Q: What is the target, and where is the site?

A: It is an ArsR-family DNA-binding transcriptional regulator from Pseudomonadota. The site combines helical surfaces from near both ends of the chain with a tail rich in glycine and cysteine.

Q: Here is the target sequence: MDTKQTLAALAALAQESRLAVFRLLVQAGPTGLAASKIGEQLAIAPSSLSFHLKELSHAGLIVSRQEGRFVIYSADTGTMHGLIGFLTENCCGGGTC

And the starting antibody Fv, numbered sequentially along each chain: VH: EVQLVQSGAEVKKPGSSVKVSCKASGGTFRASVISWVRQAPGQGLEWMGGILVILGFTNYAQKFQGRVTITADESTSTAYMELSSLRSEDTAVYYCARKSITVPGEISWGQGTLVTVSS VL: NFMLTQPHSVSESPGKTVTISCTRSSGSFGKNSAYWYQQRPGSAPTTVIYRNSNRASGVPDRFSGSIDSSSNSASLTISGLKTEDEADYYCQSGDISQKARVFGGGTKLTVL

What kind of evidence is there?

A: All structures and binding outcomes here are predictions, with no measured affinities behind them.

Q: What does heavy-chain V53I do?

A: Val53, in CDR-H2, has no assignable contacts, because the starting antibody cannot be placed reliably on the target. Predicted binding is about the same, and placement stays uncertain. The starting design remains the current lead.

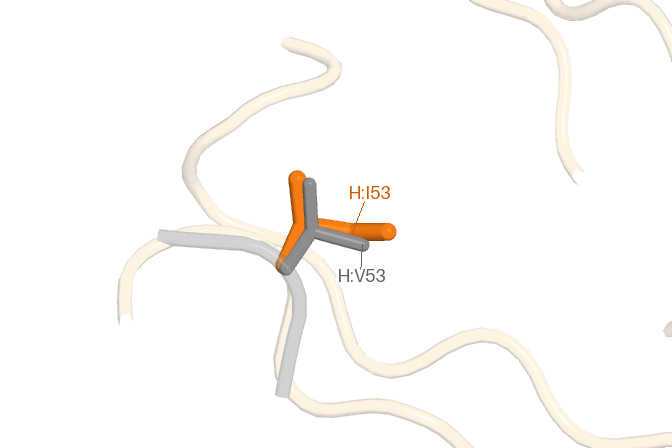
Heavy-chain V53I, with no target residue near enough to draw; close-ups show old side chains gray, new ones orange and target residues blue. In every panel, a dashed line is a polar contact in that particular model; a bond that most other predictions lack is treated as absent in the text.

Q: And heavy-chain R30S with light-chain Q98R?

A: These sit in CDR-H1 and CDR-L3, with no known partners. The pair is predicted to bind worse and is dropped, with no dependable structure to explain why.

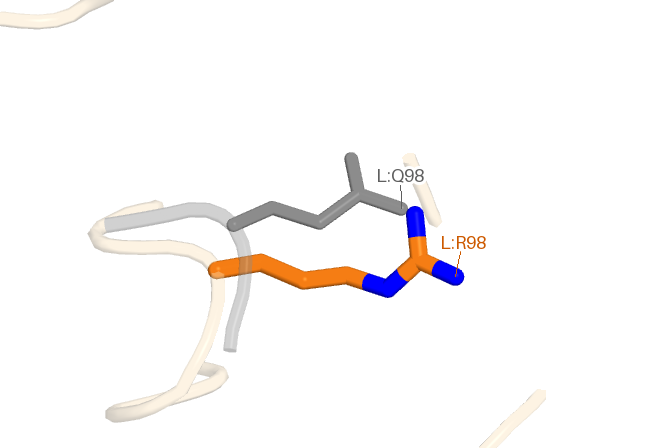
Light-chain Q98R, with no target residue nearby.

Q: What about heavy-chain I101E?

A: This puts a charge in place of a hydrophobic CDR-H3 residue whose contacts are unknown. It is predicted to impair binding, for unclear reasons, so Ile101 stays.

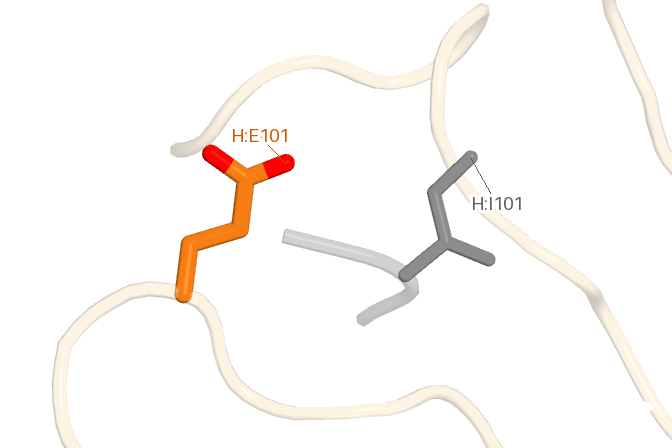
Heavy-chain I101E, with no target residue in range.

Q: How do heavy-chain P104L and light-chain R51H fare?

A: CDR-H3 loses a rigid proline and CDR-L2 a positive charge, neither with established contacts. Predicted binding worsens, and both edits are discarded without either being singled out.

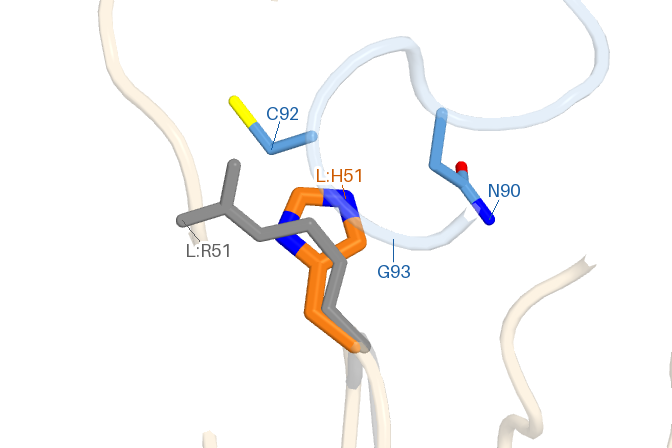
Light-chain R51H, with target Asn90, Cys92 and Gly93.

Q: And heavy-chain I54Y with F57I?

A: These exchange aliphatic and aromatic character at two CDR-H2 positions with undefined partners. The variant is predicted to bind worse. Its placement is also unreliable, and the starting design stands.

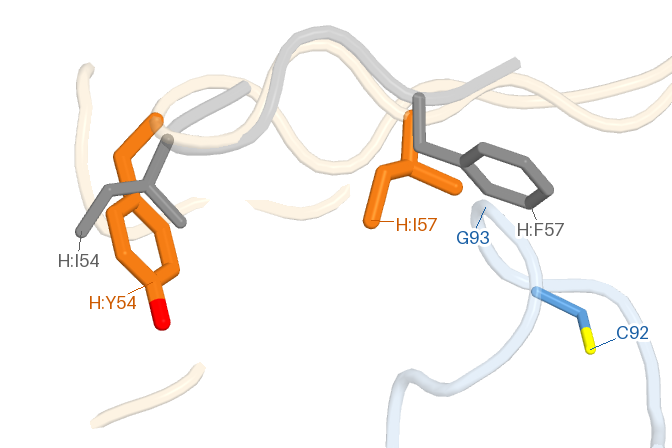
Heavy-chain I54Y and F57I, with target Cys92 and Gly93.

Q: What happens with heavy-chain G56Y?

A: Gly56, also in CDR-H2, has no side chain or known contact. The edit is predicted to improve binding greatly, and this becomes the current lead. The antibody now has a credible position, with Tyr56 against target Gln27. The ring probably supplies missing contact surface, and replacing glycine may also steady the loop.

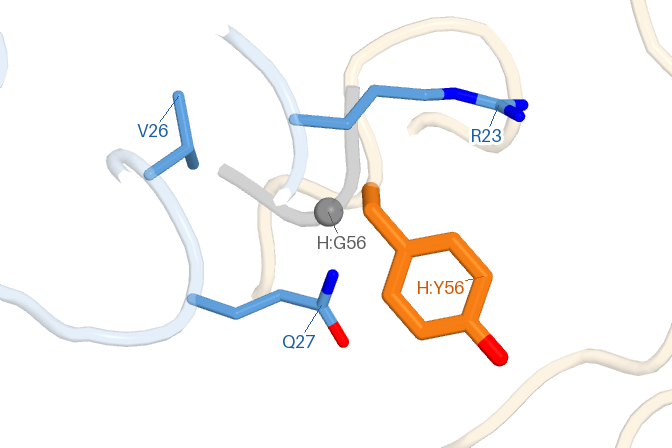
Heavy-chain G56Y, with target Arg23, Val26 and Gln27.

Q: What about heavy-chain R30S with L55F?

A: Arg30 lies near the similarly charged target Arg23, while Leu55 nestles against target Phe22, Leu83 and Leu87. The pair is predicted to bind far worse and is rejected. Ser30 makes no lasting contact. Phe55 additionally reaches target Leu13 and Leu19, but the antibody shifts and heavy-chain Leu52 leaves target Thr88. The ring may be too bulky for this hydrophobic patch, though the trial does not isolate it.

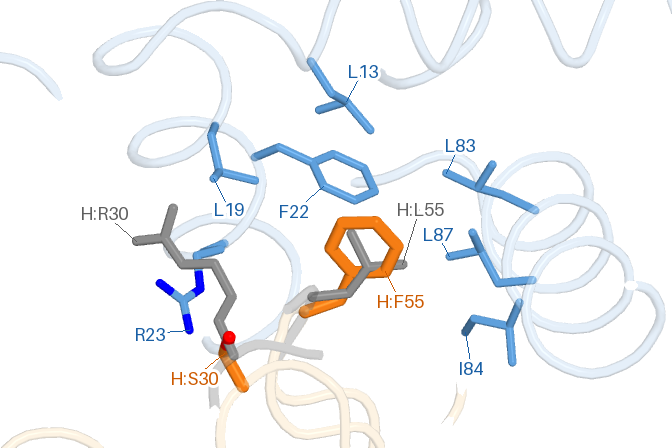
Heavy-chain L55F and R30S, with target Leu13, Leu19, Phe22, Arg23, Leu83 and Leu87.

Q: And heavy-chain I54E with L55Y?

A: The Ile54 backbone hydrogen-bonds to target Arg23, and Leu55 occupies that hydrophobic patch. Predicted binding falls sharply, so neither edit is kept. The antibody can no longer be placed with confidence. A charge and a larger, more polar ring may both suit this greasy surface poorly.

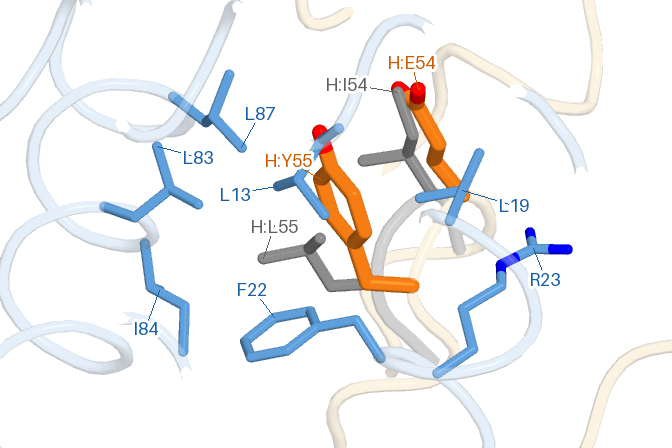
Heavy-chain I54E and L55Y, with target Phe22, Arg23, Leu83 and Leu87.

Q: What comes of heavy-chain R30S with light-chain K99R?

A: Arg30 still sits near target Arg23, and Lys99, in CDR-L3, has no consistent partner. Together the edits are predicted to improve binding, and both enter the current lead. Ser30 has no stable contact, Arg99 rests on target His81, and heavy-chain Ile101 gains contact with target Cys91. Relief of charge repulsion, packing by arginine's flat end, or both could be responsible.

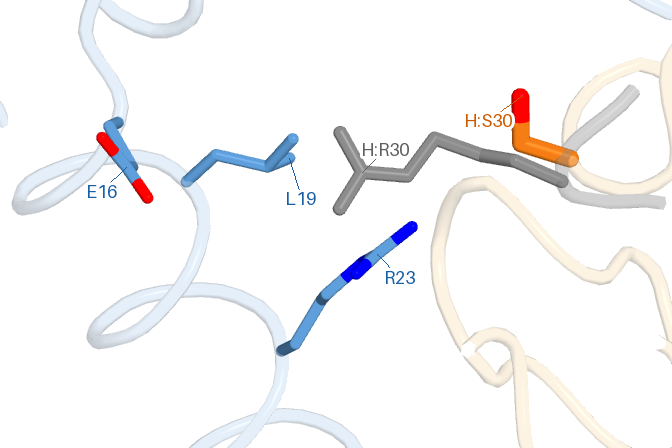
Heavy-chain R30S, with target Glu16, Leu19 and Arg23.

Q: How about heavy-chain S35W with light-chain R99S?

A: Ser35, in CDR-H1, grazes target Cys97, and Arg99 lies against target His81. This variant is predicted to bind much worse and is set aside. Trp35 only brushes target Glu89, while Ser99 still touches His81 and hydrogen-bonds to it. The antibody moves, gaining some contacts, but heavy-chain Val33, Leu52 and Leu55 lose target Cys97, Thr88 and Leu83, respectively. Tryptophan's bulk plausibly drives the shift, though losing arginine may contribute.

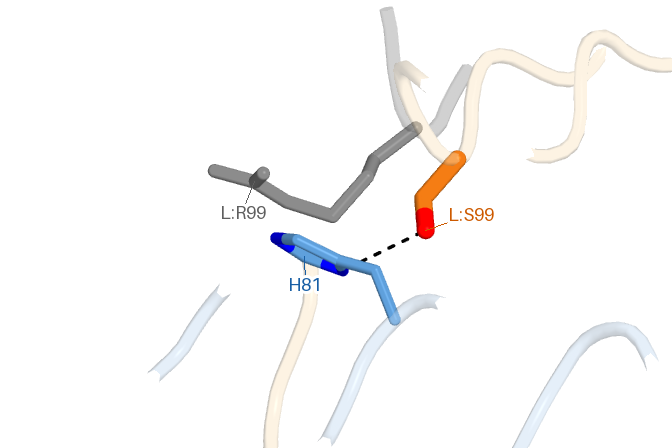
Light-chain R99S, with target His81.

Q: What does light-chain I96V do?

A: Ile96, in CDR-L3, contacts target Gly94. Predicted binding is essentially unchanged, so the current lead stays. Valine skims target Gly95 and Thr96, suggesting that isoleucine's extra carbon adds little.

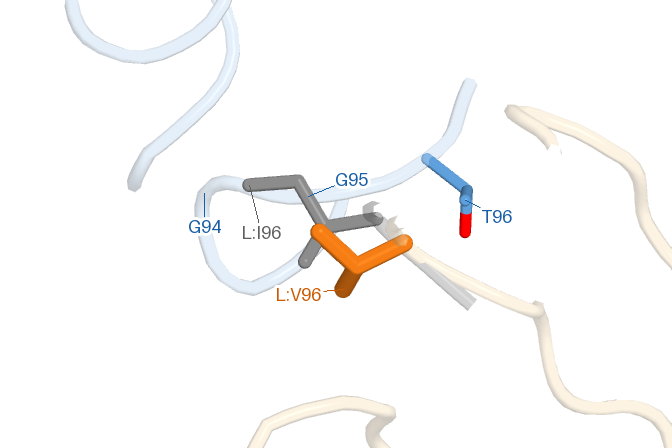
Light-chain I96V, with target Gly94, Gly95 and Thr96.

Q: And light-chain Y35A together with I96V?

A: Tyr35, in CDR-L1, hydrogen-bonds to the backbone of target Cys91, and Ile96 touches target Gly94. The combination is predicted to bind better and becomes the current lead. Neither new residue keeps a steady contact, but light-chain Arg51 now hydrogen-bonds to the backbone of target Glu89 and lies against Cys91 and Cys92. Since I96V alone changes little, Y35A is the likelier cause, perhaps by making room for the target to meet Arg51.

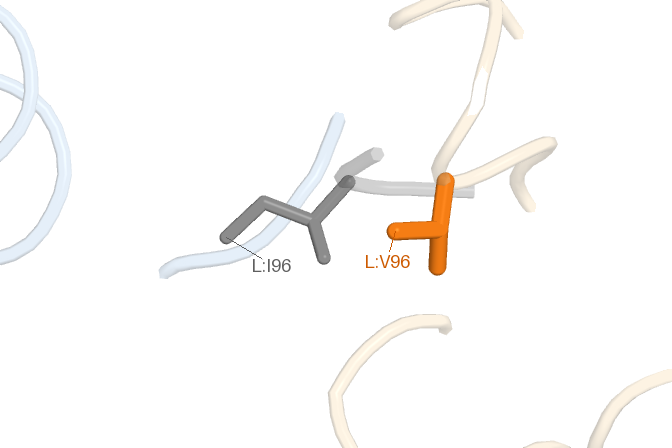
Light-chain I96V, with no target residue close enough to show.

Q: What about heavy-chain Y56E with light-chain R99E?

A: Tyr56 lies across target Arg23 and Gln27, while Arg99 both touches and hydrogen-bonds to target His81. The edits are predicted to impair binding severely and are dropped. No trustworthy placement remains. Glutamate probably cannot replace the broad packing surfaces of these residues, even near a target arginine, but the two effects cannot be separated.

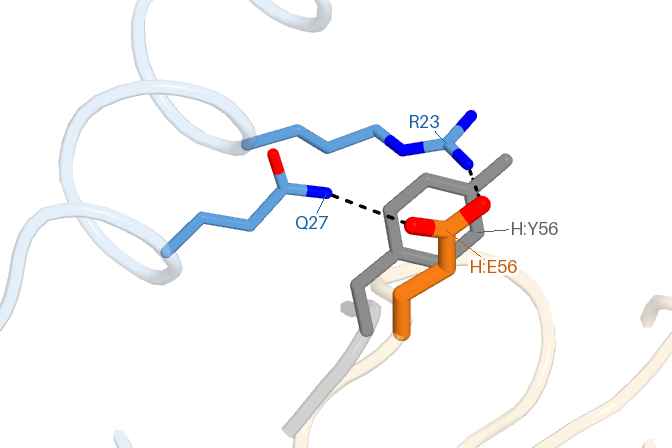
Heavy-chain Y56E, with target Arg23 and Gln27.

Q: And heavy-chain V53P with Y56G?

A: The Val53 backbone hydrogen-bonds to target Arg23, and Tyr56 covers Arg23 and Gln27. Predicted binding is far worse, leaving the current lead unchanged. Placement becomes uncertain again, as in every earlier design with Gly56. Losing the ring could be enough, and proline may also distort the loop.

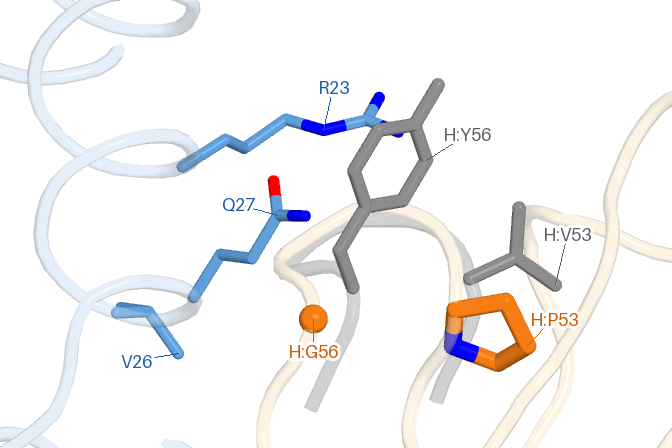
Heavy-chain V53P and Y56G, with target Arg23, Val26 and Gln27.

Q: How does light-chain Y50M fare?

A: Tyr50, a framework residue, lightly touches target Asn90 and Cys91. The edit is predicted to impair binding and is not kept. Met50 grazes only Cys91, and neighbouring light-chain Arg51 loses its hydrogen bond to target Glu89 and its contact with Cys92. The tyrosine may help hold Arg51 in position.

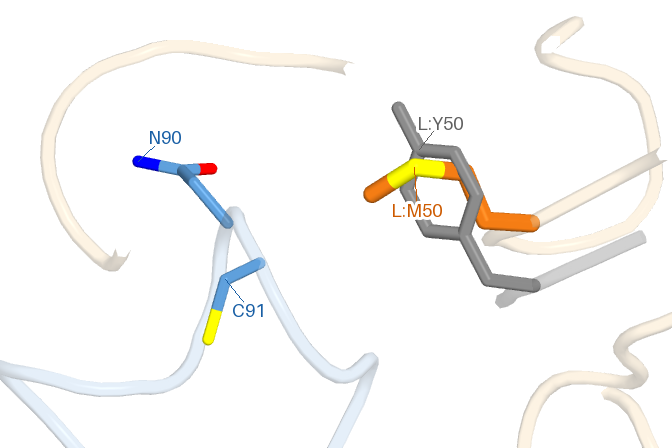
Light-chain Y50M, with target Asn90 and Cys91.

Q: Which design is best overall?

A: The one carrying heavy-chain R30S and G56Y with light-chain Y35A, I96V and K99R. It is predicted to bind far better than the start, with a confidently modelled interface.

Its sequence is: VH: EVQLVQSGAEVKKPGSSVKVSCKASGGTFSASVISWVRQAPGQGLEWMGGILVILYFTNYAQKFQGRVTITADESTSTAYMELSSLRSEDTAVYYCARKSITVPGEISWGQGTLVTVSS VL: NFMLTQPHSVSESPGKTVTISCTRSSGSFGKNSAAWYQQRPGSAPTTVIYRNSNRASGVPDRFSGSIDSSSNSASLTISGLKTEDEADYYCQSGDVSQRARVFGGGTKLTVL

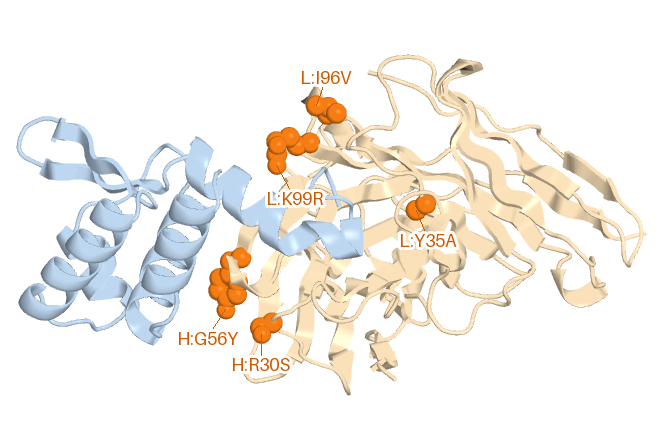
The whole final complex, with the target pale blue, the binder pale orange and side chains that differ from the start as orange spheres.

Q: So what does this target want from a binder?

A: The predictions favor a hydrophobic CDR-H2 against the helices. Heavy-chain Tyr56 covers target Arg23 and Gln27, and Leu55 fits target Phe22, Leu83 and Leu87. Heavy-chain Leu52 meets target Ile84 and Thr88, while Phe57 spans target Val26, Met80, His81 and Ile84. Target Arg23 also hydrogen-bonds to the backbone of heavy-chain Val53 and Ile54 and forms a salt bridge with heavy-chain Glu74.

On the light chain, they favor arginines: Arg51 at target Glu89 through Cys92, Arg99 at target His81, and Arg101 at target Thr96 and Cys97. A small residue at light-chain position 35 and tyrosine at 50 appear to support Arg51.

The changes to avoid, mostly inferred from paired edits, are aromatic rings at heavy-chain 55, bulk at heavy-chain 35, glycine or glutamate at heavy-chain 56, and possibly positive charge beside target Arg23.